A tyrosine on one of the target's helices sits at the heart of this site, with a leucine and a threonine beside it and aspartates in the nearby loops. The target is listed as Photosystem I P700 chlorophyll a apoprotein A2 from Actinomyces, and the sequence may be a single domain.

Target: MAAATKSATAEPTTIVKQPASAGPGNPRVVQPVDRVVTPVSRSSSSDSAVTYSSDGQTTVASLSGDVTFDVDSATLTDRAKQVLDEIVTRWNGKPPATVTVVGHTDSVADDAYNQTLSEQRAKAVADYLTSKVASLNVQSSGKGESEPVASETNPDGSVNEAGKAANRHVDVRWG

Starting minibinder: SYTKEDAAKEVFTGSYAGFRKLAEAGVSKKRRRRFAKRARKLWERAGKDEDVDEIFRELEEAFEEALQ

Co-folded model of the target and the binder:
Amino acid sequence: MAAATKSATAEPTTIVKQPASAGPGNPRVVQPVDRVVTPVSRSSSSDSAVTYSSDGQTTVASLSGDVTFDVDSATLTDRAKQVLDEIVTRWNGKPPATVTVVGHTDSVADDAYNQTLSEQRAKAVADYLTSKVASLNVQSSGKGESEPVASETNPDGSVNEAGKAANRHVDVRWG
Amino acid sequence: SYTKEDAAKEVFTGSYAGFRKLAEAGVSKKRRRRFAKRARKLWERAGKDEDVDEIFRELEEAFEEALQ
Repeated sequence: MAAATKSATAEPTTIVKQPASAGPGNPRVVQPVDRVVTPVSRSSSSDSAVTYSSDGQTTVASLSGDVTFDVDSATLTDRAKQVLDEIVTRWNGKPPATVTVVGHTDSVADDAYNQTLSEQRAKAVADYLTSKVASLNVQSSGKGESEPVASETNPDGSVNEAGKAANRHVDVRWG
Repeated sequence: SYTKEDAAKEVFTGSYAGFRKLAEAGVSKKRRRRFAKRARKLWERAGKDEDVDEIFRELEEAFEEALQ
């Protein structure tokens, strides 16, 4: 343990780890790639349409599902297109090699419907980005309701609408 | 023009809206799951079946039964 860090940024345990060099007797340690970064920087639009989080290597743009799509639909709103255009502008003519788009829902529908909607939403975002940067490698998928970011039930058992709204989102990740 | 793909999308959207409306009305999880099973079968038929008007009528019936 020669690389001790005394005053790290107090990051959660999801910190990025580099694989060890390939060498005899040094097994490569592979960690799952996190879709949510532990941010060094974070910024949100004033209408809460998008929140950017970055750890200096990876950036995630979390798009509000309620702002990005028509209700119960994968149809992009005009506001969604503005946000996606802003993302393309951030790349400043040097797009990343790969972009990952993952769709998420709340738990309102059954799992098959939530999975389908999240996949369709992620694909709609991916297709829009490819339409703007034809060479872009965009990988899209849906997680349905399986990866919530907030509880949808308050401690007293009532519906937590803010939590459901937070769970309705699409993550666009690069870096 | 209107296609089978368009019809299946409409059935999907109507089913999803039904889930949301049943939840907002406080319908039990058991009844919502029963609605889900019927809606999923109707959605599968919409991709293969040309009688979309009947499928929508059955979807509305399933929704009303879940409300009761």

All structures and outcomes here come from a model that predicts protein structure, so real binding may differ.

The binder has 68 residues, and every residue numbered higher than that belongs to the target. At the start, the central tyrosine, Y113, is surrounded by F12, S15, Y16 and F19 from the binder's first helix and A39, R40 and W43 from its second. Binder R20 and R40 form salt bridges with target D72 and D110, respectively. Each design is made from the running best and compared with it, beginning with the starting sequence.

Problem: What do the swaps A36S and R40Q do in the binder's second helix?

Solution: The modelled interface deteriorates, and the swaps are dropped. R40 pairs with target D110, lies against Y113 and shares a backbone hydrogen bond with it, whereas neutral Q40 makes no lasting contact. Position 36 trades D110 for Y113, and binder F19 picks up D110 while Y16 loses V108. The lost charge pair is a plausible cause, though neither swap is tested alone.

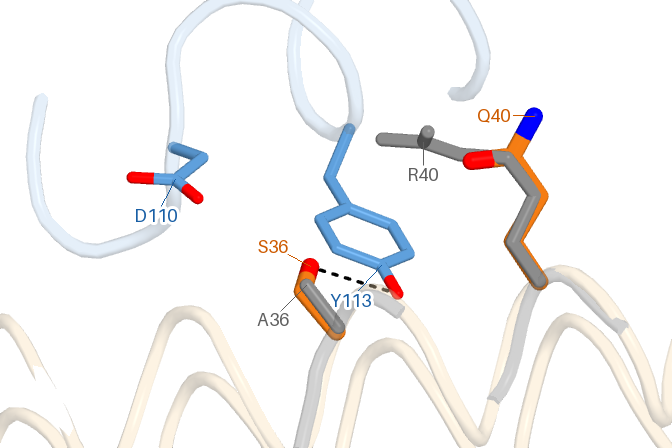
R40Q and A36S near target D110 and Y113, with old side chains in gray, new ones in orange and target residues in blue. The close-ups each come from a single predicted structure, whose polar contacts are dashed; the text counts only contacts that most of the models share.

Problem: How does the binder fare with F12L and Y16E?

Solution: It is expected to be a far weaker binder, and the model cannot place it reliably. F12 normally covers target Y113, T116 and L117, while Y16 reaches across D72, V108, A109, Y113 and L117 and hydrogen-bonds to N114. Both rings disappear, and glutamate probably brings an unwelcome negative charge close to D72.

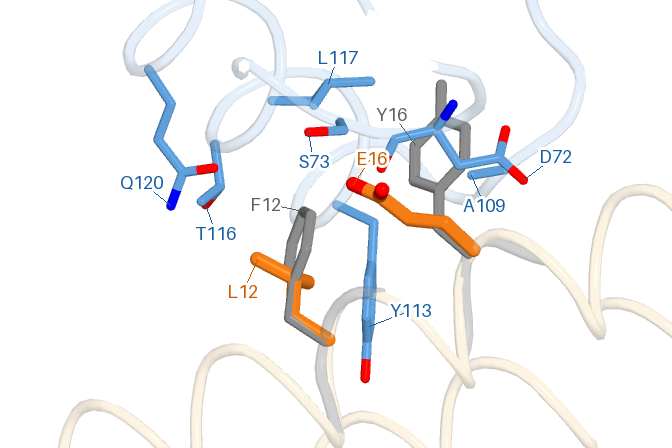
Y16E and F12L near target D72, Y113, T116 and L117.

Problem: What follows from A23R, further along the first helix?

Solution: The modelled interface deteriorates sharply. A23 only grazes target V108, and with arginine there is no dependable placement to inspect. So slight a contact does not explain the result, although a long, charged side chain may be hard to accommodate here.

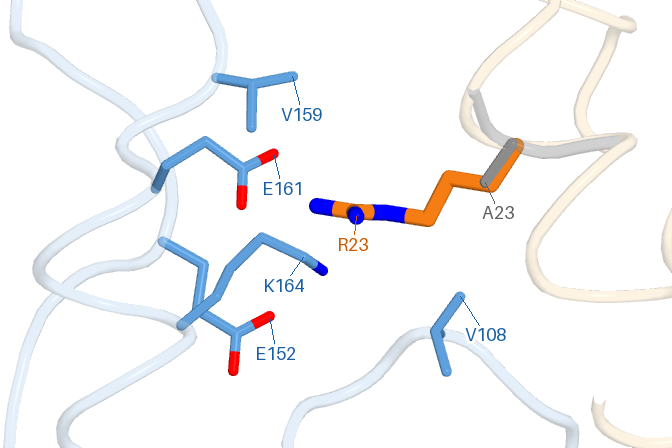
A23R with target V108, E152, V159, E161 and K164.

Problem: What is the effect of pairing F12N with F19K?

Solution: Much weaker binding is predicted, with no clear arrangement of the complex. F12 and F19 both rest against target Y113, and F19 also meets A109. A small amide and a charged amine are probably poor substitutes for those broad, nonpolar faces.

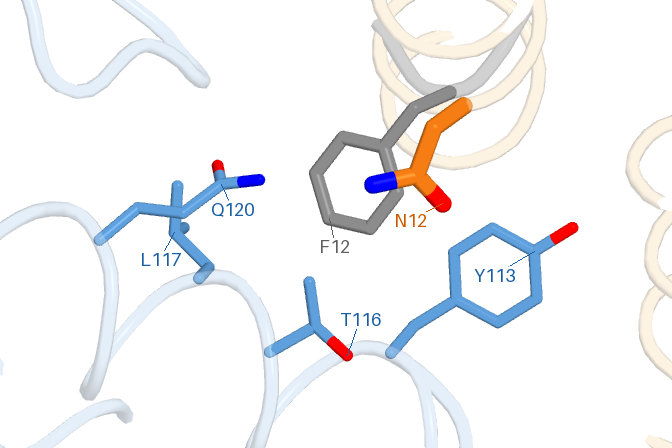
F12N beside target Y113, T116, L117 and Q120.

Problem: What happens when S15T, Y16Q, F19E and W43E come together?

Solution: The modelled interface deteriorates badly, leaving the binder's position uncertain. All the original residues touch target Y113, and W43 also lies against T116. Removing so much aromatic surface at once probably dismantles the enclosure around Y113, but no single swap can be blamed.

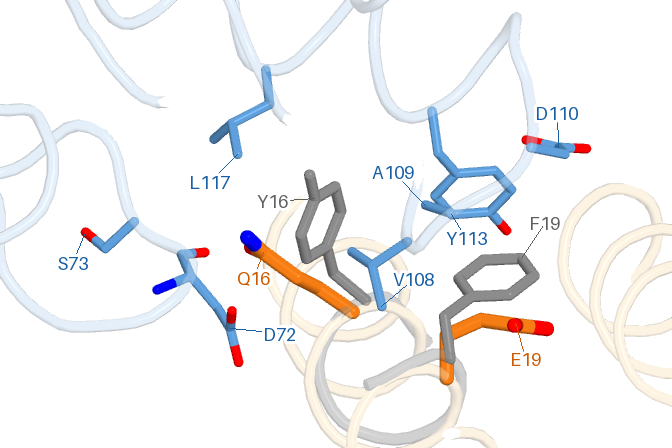
Y16Q and F19E near target D72, A109, D110 and Y113.

Problem: How do two leucines, from F12L and A17L, affect the design?

Solution: The result is expected to be a much weaker binder, and it finds no settled position. Leucine keeps position 12 nonpolar but lacks the flat ring that meets the target helix. At 17, it adds greasy bulk where alanine just brushes the charged D72. Either change could be responsible.

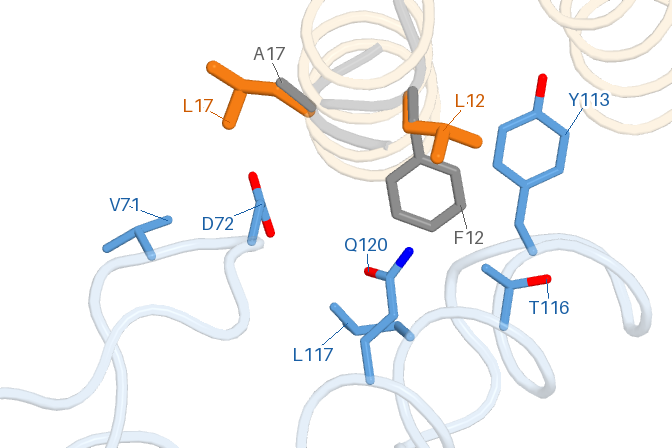
F12L and A17L with target D72, Y113 and L117.

Problem: What does F19W do on its own?

Solution: The modelled interface deteriorates greatly. F19 fits against target A109 and Y113, but the tryptophan version cannot be docked with any certainty. Being aromatic is evidently not enough, and the fused rings may be too large or the wrong shape for this spot.

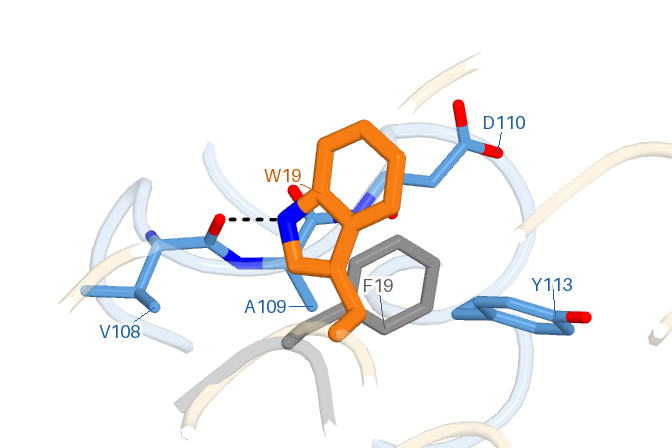
F19W beside target V108, A109, D110 and Y113.

Problem: Where does the combination Y16F, R20S, A23S and R40F lead?

Solution: Predicted binding is far weaker, and no trustworthy complex emerges. The swaps remove the Y16 hydroxyl, the likely partner of target N114, along with the arginines that pair with D72 and D110. They also put serine near V108. Losing those polar anchors together may explain the outcome, but their separate shares are unknown.

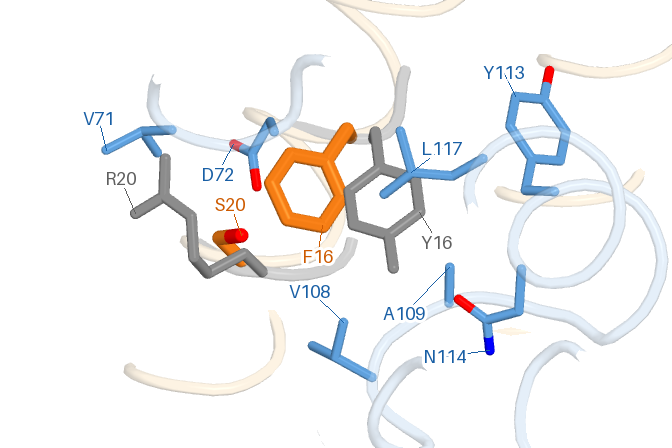
Y16F and R20S near target D72, V108, Y113 and N114.

Problem: How does a design with S15T, Y16Q, F19M and A23V compare?

Solution: Its modelled interface deteriorates severely, to the point where the new contacts cannot be read. Flexible chains replace the rings that meet target A109 and Y113, while positions 15 and 23 grow beside Y113 and V108. Reduced aromatic packing is one possible cause among several.

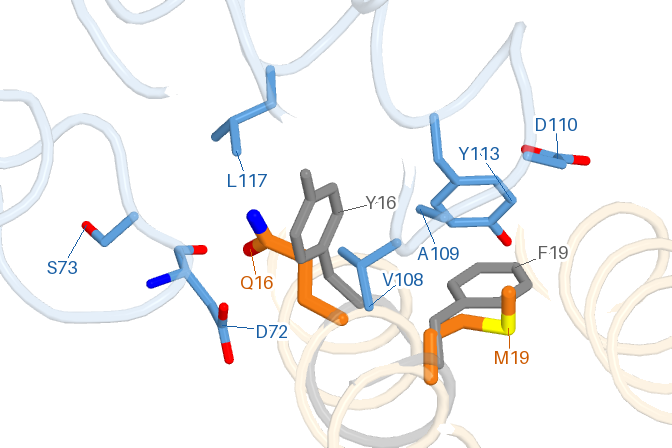
Y16Q and F19M with target D72, A109, Y113 and L117.

Problem: What comes of S15Q together with W43Y?

Solution: A far weaker binder is expected, with no well-defined placement. S15 and W43 approach target Y113 from different helices. Glutamine may crowd that ring, or tyrosine may fail to reproduce tryptophan's fit against Y113 and T116. This design cannot distinguish the two.

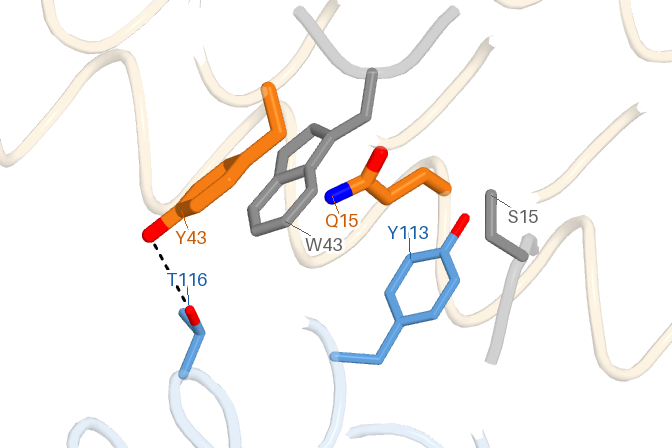
W43Y and S15Q beside target Y113 and T116.

Problem: How does the interface respond to Y16W?

Solution: In the model it deteriorates steeply, and the binder has no reliable seat. Y16 lies between the target's loops and its helix, hydrogen-bonding to N114. Tryptophan is wider and carries its polar group elsewhere, so it may not fit that space.

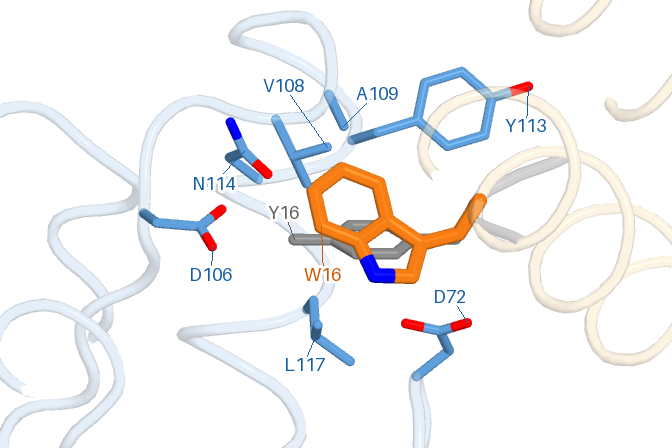
Y16W among target D72, A109, Y113, N114 and L117.

Problem: What changes with the single swap F12H?

Solution: The design is expected to be a much weaker binder, so the starting sequence is still the running best. F12 covers target Y113, T116 and L117, whereas the histidine version cannot be positioned convincingly. Histidine's ring is smaller and more polar, which suggests that this patch prefers a fully nonpolar partner.

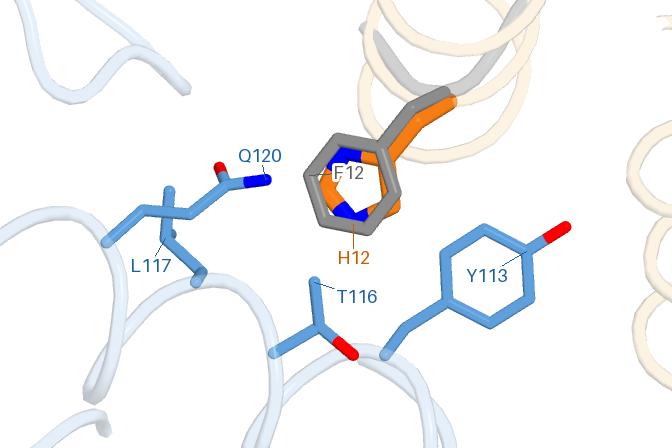
F12H near target Y113, T116, L117 and Q120.

Problem: How does the binder respond to Y16M?

Solution: The modelled interface improves, and this design becomes the running best. M16 keeps contact with target D72, A109 and Y113 but gives up V108, L117 and the hydrogen bond to N114. The binder shifts, bringing F19 against D110 and A39 against Y113, while R40 loses its backbone hydrogen bond with Y113. A flexible, nonpolar chain may adapt to this space in a way that rigid tryptophan cannot. The N114 bond is dispensable in this setting.

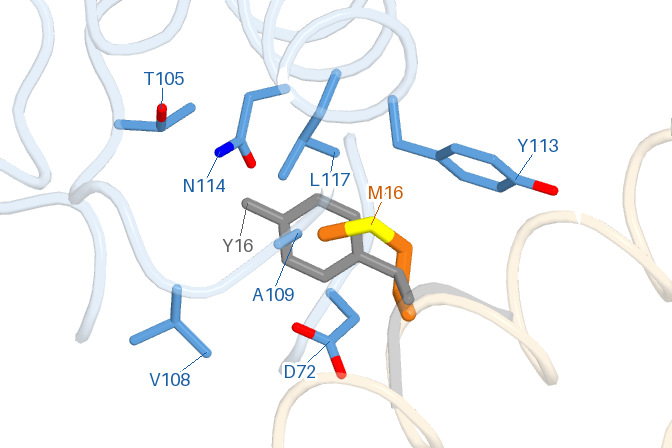
Y16M among target D72, A109, Y113, N114 and L117.

Problem: What do M16H and F19E do to the new running best?

Solution: Expected binding becomes far weaker, and both swaps are discarded. M16 and F19 supply nonpolar surface against target A109 and Y113, and their polar replacements yield no credible placement. Glutamate may also be repelled by D110, which F19 touches.

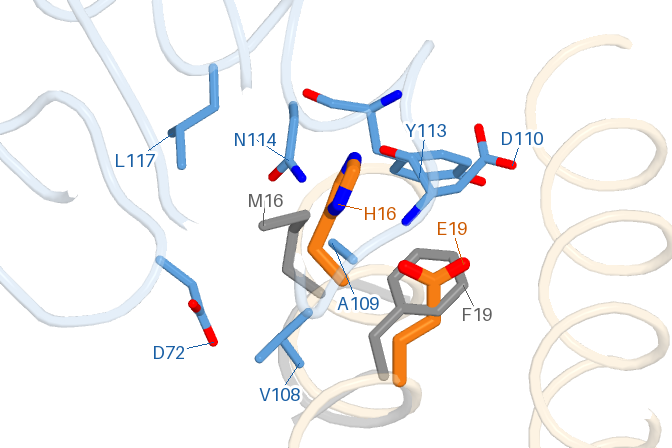
M16H and F19E near target D72, A109, D110 and Y113.

Problem: What results from combining S15V and W43E?

Solution: This is expected to be a stronger binder, and both swaps join M16 in the running best. V15 still touches target Y113 but cannot make the hydrogen bond that S15 forms in the previous running best. E43 now hydrogen-bonds to Y113, giving up tryptophan's contact with T116.

The binder shifts again: M16 reaches L117, A23 meets V108 and K29 bonds to the backbone of S107, while R40 loses a salt bridge with D111. Glutamate may be a good acceptor for the Y113 hydroxyl, though the swaps share the credit. W43E also appears in an earlier discarded design, a reminder that a group's outcome need not apply to each member.

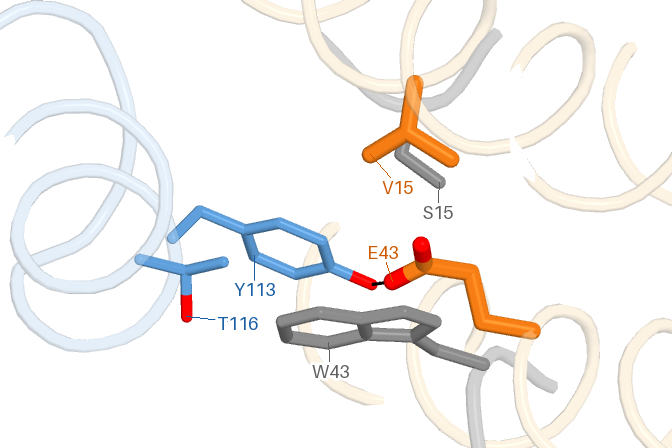
W43E and S15V beside target Y113 and T116.

Problem: What happens with V15S, M16Y, A17S and F19Y?

Solution: The modelled interface improves, and all four swaps are carried forward alongside E43. S15 stays against target Y113, and the restored Y16 keeps methionine's partners while recovering the hydrogen bond to N114. S17 turns a glancing contact with D72 into a hydrogen bond. Y19 retains A109, D110 and Y113 but leaves V108.

Nearby, binder T13 bonds to the D72 backbone, and R20 gains a salt bridge with D106 and contact with V108. In exchange, A23 leaves V108, and K29 and R32 lose their bonds to the target's loop backbone. The richer polar network around the aspartates plausibly helps, but no swap is isolated.

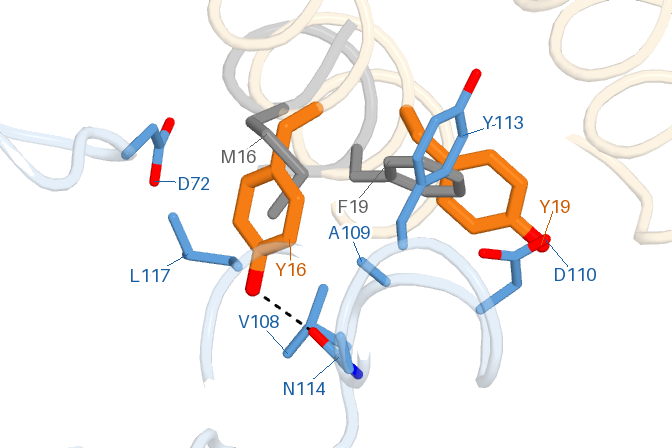
M16Y and F19Y with target D72, A109, D110, Y113 and N114.

Problem: What is the effect of G14A with A39G?

Solution: The modelled interface is essentially unchanged in quality, and the running best stands. Position 14 makes no lasting target contact as either residue, and position 39 only skims Y113 either way. The hydrogen bond from E43 to Y113 disappears, which suggests that it is not essential here.

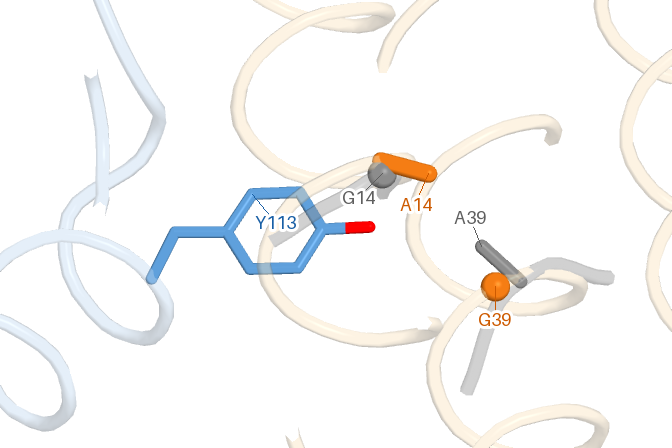
A39G and G14A, shown with target Y113.

The best design overall is the one produced by V15S, M16Y, A17S and F19Y. Because positions 15 and 16 return to their original residues, it differs from the start only by A17S, F19Y and W43E. Its interface is confidently predicted, and it is expected to be a far stronger binder than the starting design.

Final sequence: SYTKEDAAKEVFTGSYSGYRKLAEAGVSKKRRRRFAKRARKLEERAGKDEDVDEIFRELEEAFEEALQ

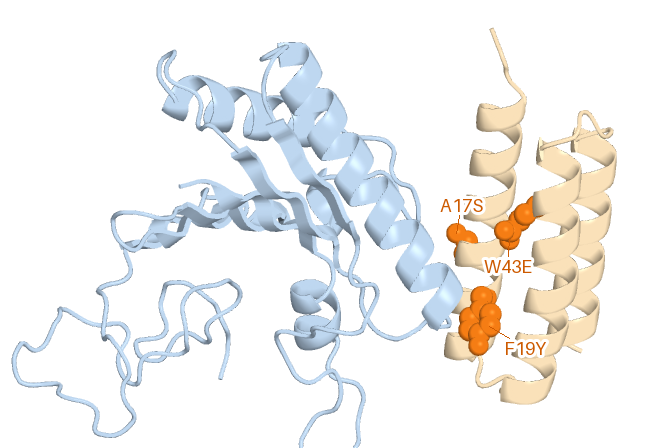
The whole final complex, with the target in pale blue, the binder in pale orange and side chains that differ from the start as orange spheres.

For this target, the predictions favor a binder that surrounds Y113 using positions 12, 16 and 19. They prefer phenylalanine at 12, against T116 and L117. Position 16 takes tyrosine, which reaches N114, or flexible methionine, and position 19 takes phenylalanine or tyrosine. A compact serine or valine at 15 and glutamate at 43 fit alongside them, with A36 also touching Y113. Toward the acidic loops, the favored arrangement has small hydroxyl side chains at 13 and 17 for D72, and arginine at 20 for D72 and D106.

The clearest things to avoid, each tested alone, are histidine at 12, tryptophan at 16 or 19, and arginine at 23. The predictions also disfavor designs that replace several of the central rings with polar or charged side chains at once.